Researcher: A proline at the start of a helix stands out in this site on the target, a DUF4174 domain-containing protein from Runella zeae.

The target sequence is: MMIYLAWAALLLGETSLTEKLQNLTWKKRVVVIYSPHRNDAEFQLQKKLFEGFYNDFLERDLVVLEYTLANLSVEDRQVLNQRFEYNPRRFGCWLVGKDGTIKLSSYEPVNSSVLFGLIDAMPMRQAEKKKS

The starting 71-residue minibinder is: MRKLSEEEKKARREEFEKKLQKAVEQTIELGKENGDSEEEVREDLKSLYKNAKMILKEYLNGNIDSVSFMG

Folding the sequences together gives this model.
Amino acid sequence: MMIYLAWAALLLGETSLTEKLQNLTWKKRVVVIYSPHRNDAEFQLQKKLFEGFYNDFLERDLVVLEYTLANLSVEDRQVLNQRFEYNPRRFGCWLVGKDGTIKLSSYEPVNSSVLFGLIDAMPMRQAEKKKS
Amino acid sequence: MRKLSEEEKKARREEFEKKLQKAVEQTIELGKENGDSEEEVREDLKSLYKNAKMILKEYLNGNIDSVSFMG
């Protein structure tokens, strides 16, 4: 039991973007953020815009995945290109719903109010709030 | 941020309105399935329209590139 939990955590840290998204389907909403370089202003702004909202993320089952050129495998680049239609020279931010489909895409940083407002507008989210 | 032509704004508004209508229908249907009161459903719809108005503004201004409520 405990070995499986340790291996699962390790696999999530080493797994492809495809496997992460498959494992999270129907469990979590996923924000994917990408920038060519970690020190890019838009990438850092996006991370700053999400600071201080831990409870809001937890309440909405929301997980953030961060990608830059330095940590992208060939496979992950293909997923970002084909599924997310990313521009490798630009910042990008995407929301993946619990059904695994993209609900928001933006080539500019997204304020937390916009992200939460979109999630809260979803009928699935409204139903979730009543079952908690 | 990019500026949208009036034709692009019209197309985005029509697309968004169709998605919003589906979200309204789903909200009502889930309320029925869950046994929610009419007041609870009305509050859910008020929240839906409030959030949708904010999102539509961002979408028409070109601040986000695509959006969907379902899922």

Modeller: That proline, P123, meets the binder's first helix. The second helix lies along target V114 to A121, and a binder strand pairs with target K103 to S105. All structures and binding effects here are computed, and only experiments could confirm them. Each trial is compared with the parent sequence, the best design so far.

Researcher: The first trial makes E40->I and M54->V in the binder's second helix. E40 grazes target K130, while M54 rests on S113 and G117. What happens?

Modeller: Predicted affinity falls. I40 still grazes K130, but V54 has no lasting contact, although binder I64 gains one with target L104. Valine may be too short, but neither mutation is isolated.

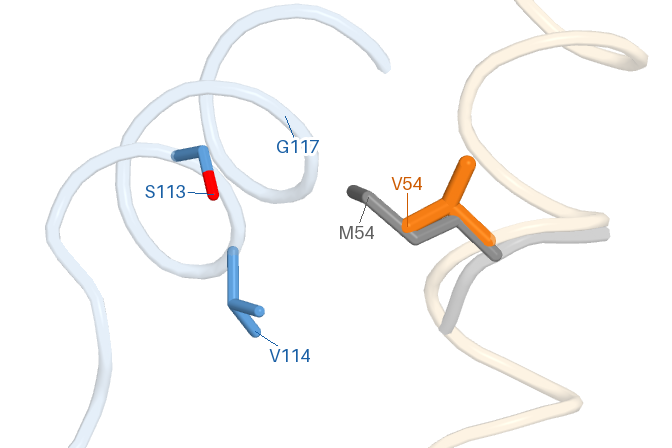
M54->V near target S113, V114 and G117, with the old side chain gray, the new one orange and target residues blue. The close-ups each come from a single predicted structure, whose polar contacts are dashed; the discussion ignores those that don't recur across predictions.

Researcher: What about A23->S with N51->F? A23 sits against target P123, and N51, in the second helix, against G117 and A121.

Modeller: The pair ranks far worse. No reliable binding arrangement emerges, so contacts cannot tell us why.

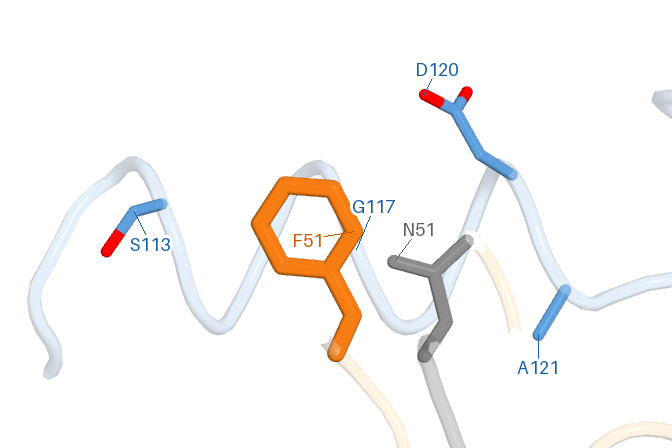
N51->F with target S113, G117, D120 and A121.

Researcher: Suppose N51->K comes with D65->G. On the binder strand, D65 pairs with target S105, touches S106 and hydrogen-bonds to the Y107 backbone.

Modeller: Predicted affinity is much lower. K51 keeps its neighbours and adds target D120, while G65 retains only the backbone pairing. Glycine may loosen the strand, though lysine could also contribute.

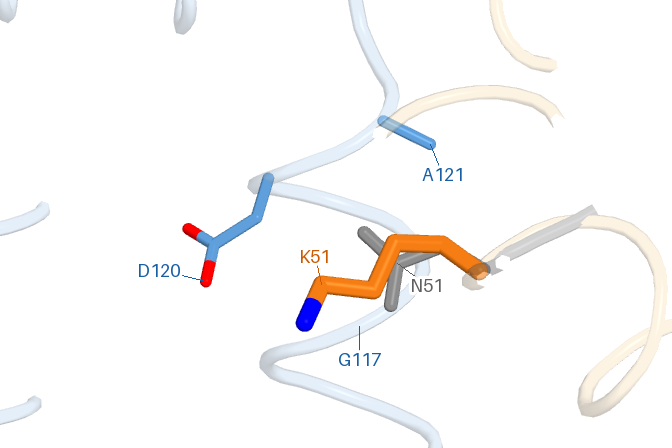
N51->K beside target G117, D120 and A121.

Researcher: And L48->W alone? This second-helix leucine leans on target A121.

Modeller: That is expected to reduce affinity sharply. Tryptophan still touches A121 and even hydrogen-bonds to its backbone, but the large ring probably keeps the helix from seating well.

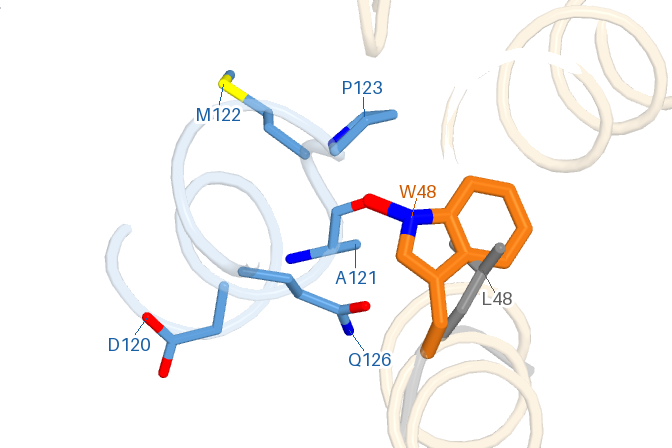
L48->W among target D120, A121, M122, P123 and Q126.

Researcher: How does L48->F do with I55->M? Further along that helix, I55 contacts target V114 and L118.

Modeller: It is far inferior by the score, and the binder cannot be placed with confidence. Bulk at 48 is a plausible cause, but methionine's share is unknown.

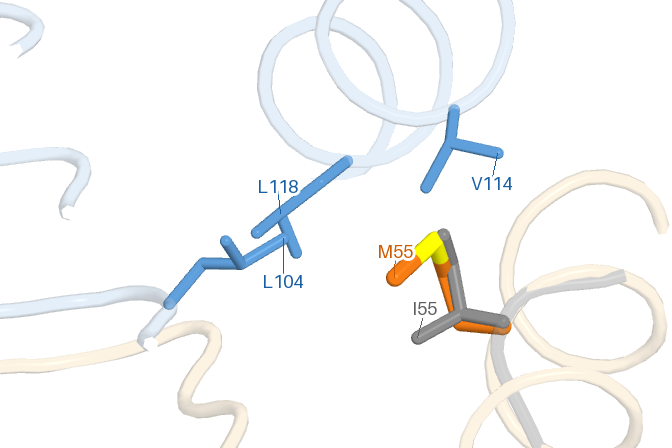
I55->M facing target L104, V114 and L118.

Researcher: Take M54->Y with D65->L, replacing the methionine on target S113 and G117 and the aspartate bonded to Y107.

Modeller: Predicted affinity falls steeply. Y54 hydrogen-bonds to S113 and touches V114, while L65 stays paired and lies along S105 to Y107 without the Y107 bond. The contacts do not readily explain so large a loss.

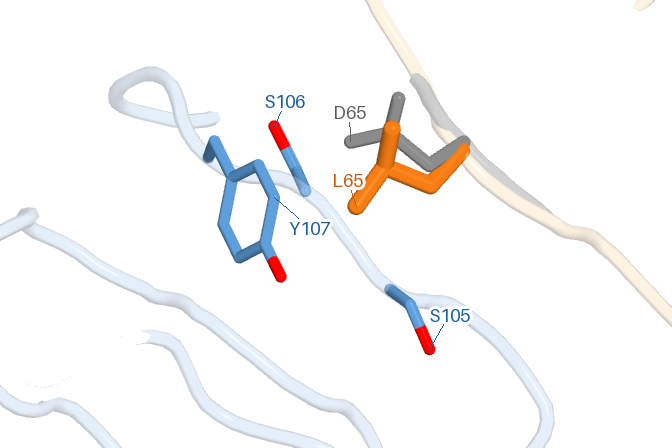
D65->L alongside target S105, S106 and Y107.

Researcher: What follows from M1->L and L30->M? The M1 backbone bonds to target E108, and L30, in the first helix, touches P123.

Modeller: The ranking is about the same. L1 loses its contact and M30 stays on the proline, which seems to accept either nonpolar chain.

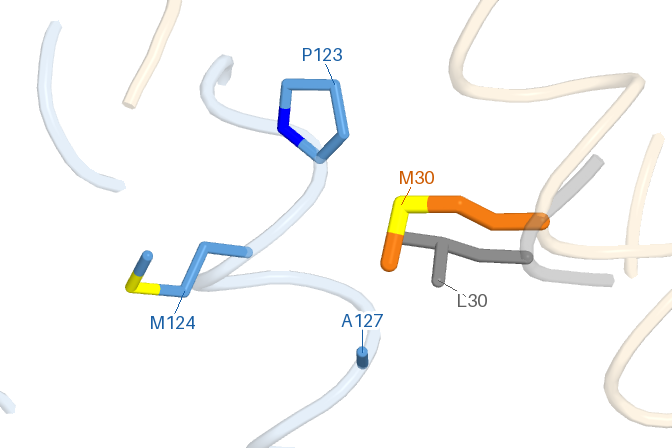
L30->M near target P123, M124 and A127.

Researcher: At the binder's tail, consider M70->Y and G71->W. The M70 backbone bonds to target K103, and G71 only brushes D99, K103 and M124.

Modeller: Together they rank worse. Y70 keeps the bond, and W71 settles against D99 and M124. Losing glycine's flexibility might outweigh that packing, but the two effects are not separated.

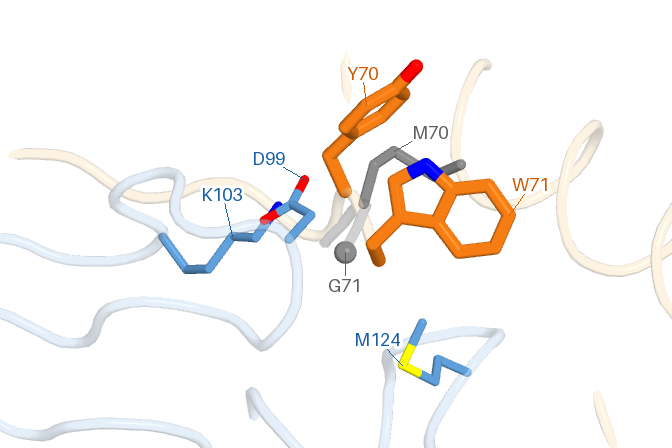
G71->W and M70->Y with target D99, K103 and M124.

Researcher: What does V67->L do, where the strand's valine meets target L118?

Modeller: Predicted affinity is lower. Leucine loses L118 and only skims K103 and L104. Valine branches close to the backbone, which suits strands and probably fits this spot better.

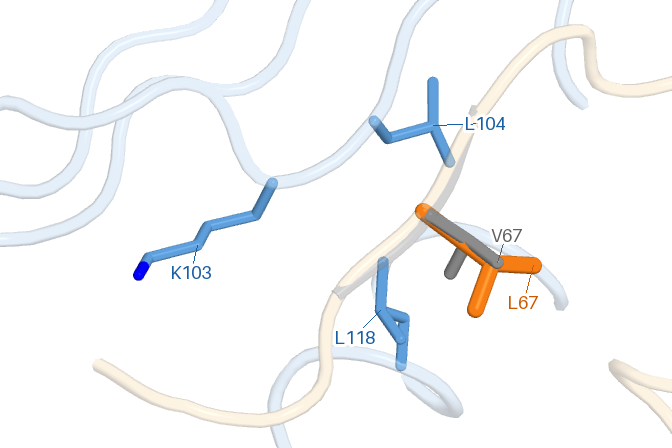
V67->L beside target K103, L104 and L118.

Researcher: And F69->M? That ring, just past the strand, lies on target L118 and A121.

Modeller: Predicted affinity hardly moves. Methionine makes only glancing contact with L118 and A121 to P123, so the ring appears dispensable. The starting design remains the parent sequence.

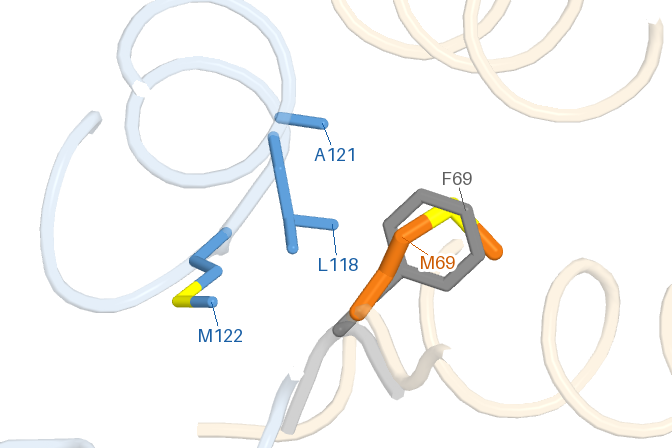
F69->M near target L118, A121 and M122.

Researcher: How about N63->R with S66->L? The backbone of loop residue N63 bonds to target S106. S66, on the strand, pairs with S105 and also hydrogen-bonds to it separately.

Modeller: Predicted affinity rises, and both mutations enter the parent sequence. Their backbone bonds persist, R63 forms a salt bridge with target E108, and L66 covers I102 and K103. Binder I64 meets L104, as it also does in several losing trials, and D65 loses its Y107 bond. Charge pairing, added nonpolar burial or both could explain the gain.

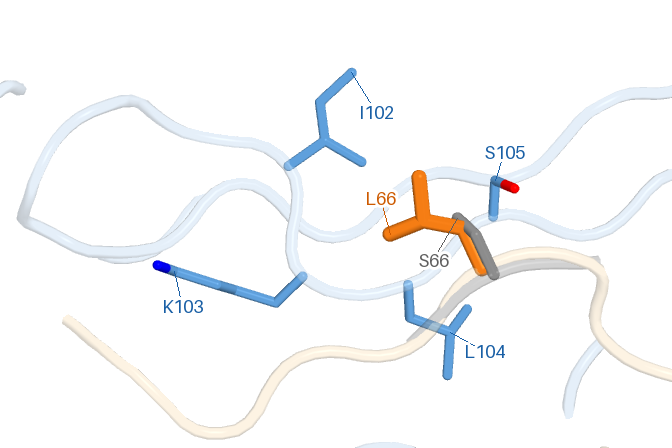
S66->L against target I102, K103, L104 and S105.

Researcher: What happens with L48->A, at the leucine on target A121?

Modeller: It is superior by the score and is carried forward. Alanine still touches A121. Given the tryptophan result, I infer that a small side chain lets the helix sit more comfortably.

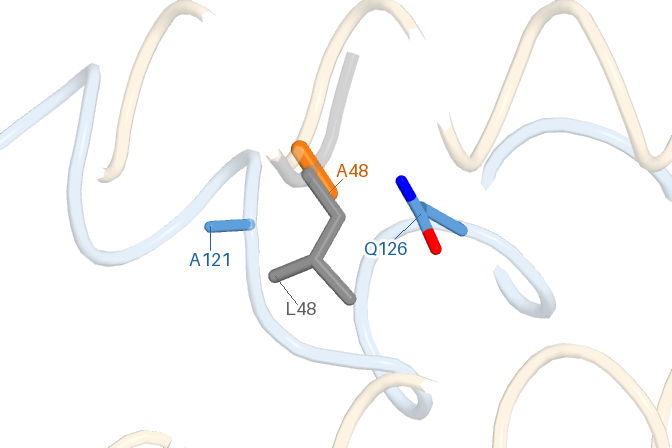
L48->A with target A121 and Q126.

Researcher: And I55->R, replacing the isoleucine on target V114 and L118?

Modeller: Predicted affinity falls drastically, and no dependable complex emerges. Burying a charge against those nonpolar side chains is probably costly.

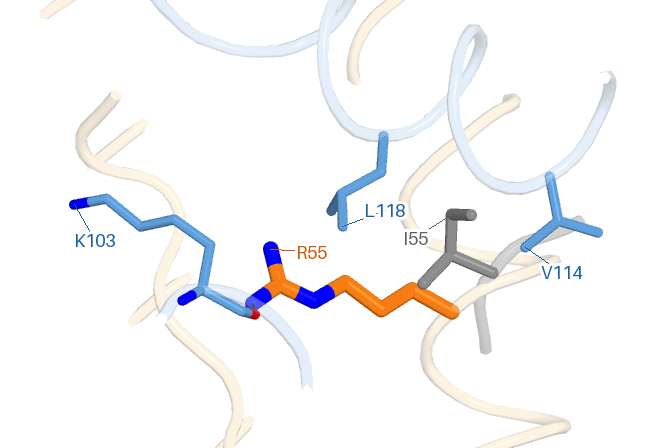
I55->R near target K103, V114 and L118.

Researcher: Consider L20->F with S68->D. L20, in the first helix, has no persistent target contact. S68 pairs with the backbone of target K103 and rests against that residue.

Modeller: This is expected to enhance affinity, so the parent sequence takes both. F20 still lacks a stable contact, and D68 keeps serine's. Aspartate may attract the lysine, or phenylalanine may firm up the binder, but the contacts do not settle it.

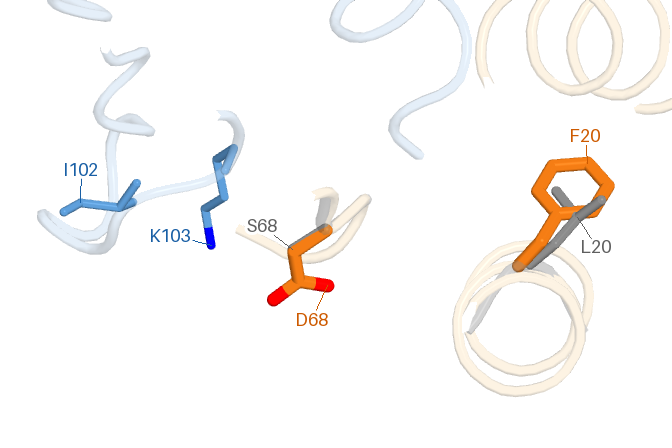
S68->D and L20->F, shown with target I102 and K103.

Researcher: What about M1->A and G62->N? The M1 backbone bonds to target E108, which loop residue G62 just grazes.

Modeller: Predicted affinity is essentially level, and neither is kept. A1 preserves the bond, while N62 makes no regular contact. Both positions look peripheral.

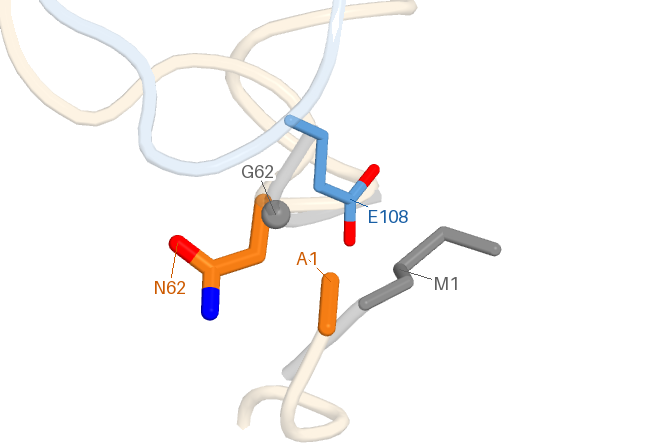
M1->A and G62->N with target E108.

Researcher: Suppose A48->I joins I55->F, changing the residues on target A121 and on V114 and L118, respectively.

Modeller: That ranks far worse. I48 adds target Q126, F55 adds L104, and D68 gains a salt bridge with K103. However, binder T27 and D44 lose their hold on Q126. The extra bulk may shift the helices, with either mutation responsible.

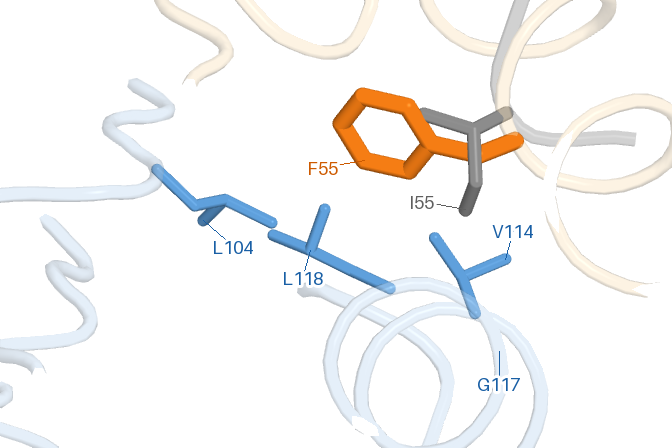
I55->F among target L104, V114, G117 and L118.

Researcher: How does Q26->H fare, where the first helix touches target P123?

Modeller: It is comparable by the score and is not adopted. Histidine also lies on the proline, apparently offering a similar surface.

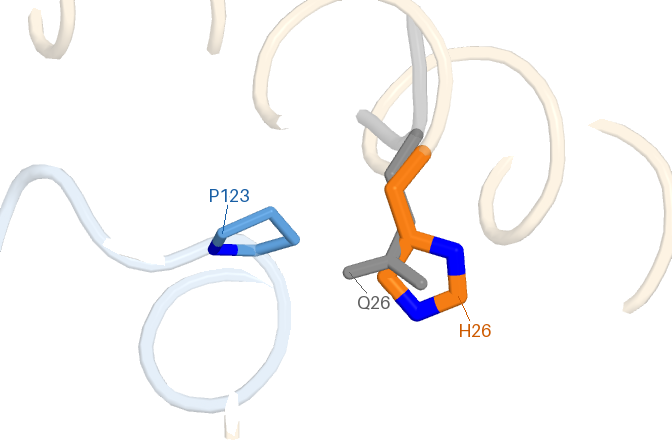
Q26->H beside target P123.

Researcher: And A48->L with G71->A? A48 touches target A121, and in the parent sequence G71 now makes backbone hydrogen bonds with K98 and D99.

Modeller: Predicted affinity is far lower. L48 still meets A121, but A71 loses those bonds and binder T27 loses its bond to Q126. Renewed crowding at 48 and a stiffer tail may both matter.

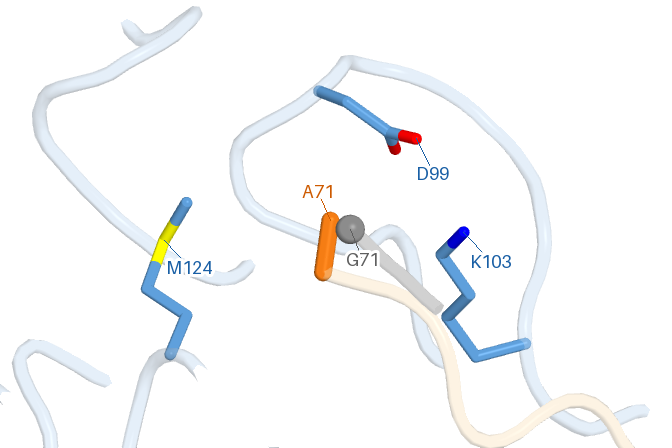
G71->A near target D99, K103 and M124.

Researcher: Which design is best overall?

Modeller: The one carrying L20->F, L48->A, N63->R, S66->L and S68->D. It ranks far better than the start, with a confidently predicted interface.

Its sequence is: MRKLSEEEKKARREEFEKKFQKAVEQTIELGKENGDSEEEVREDLKSAYKNAKMILKEYLNGRIDLVDFMG

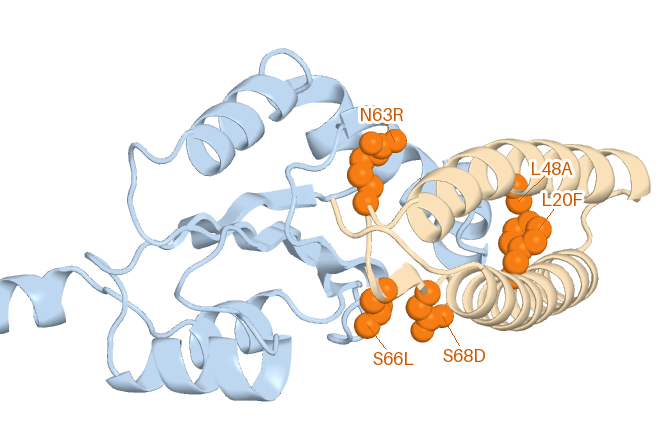
The final complex, with the target pale blue, the binder pale orange and side chains that differ from the start as orange spheres.

Researcher: What does this target want from a binder?

Modeller: The predictions favor a strand paired with target K103 and S105, beside a closely fitting helix. Single mutations give the clearest guidance: small alanine at binder 48 against target A121, nonpolar isoleucine at 55 against V114 and L118, and valine over leucine at 67.

Arginine at 63 with leucine at 66, and phenylalanine at 20 with aspartate at 68, are supported only as pairs. Leucine's packing on target I102 and K103 persists in the final model, whereas the R63 salt bridge does not. That model also covers target P123 with the first helix, holds Q126 through binder T27 and D44, and pairs K130 with binder D36 and D44.

Binder positions 1, 26, 30, 62 and 69 tolerate the substitutions tried. Keeping N51, M54, D65 and G71 looks prudent, although that evidence comes from combined mutations. Above all, the predictions disfavor bulk at 48, even when it adds a hydrogen bond, and a charged arginine at 55.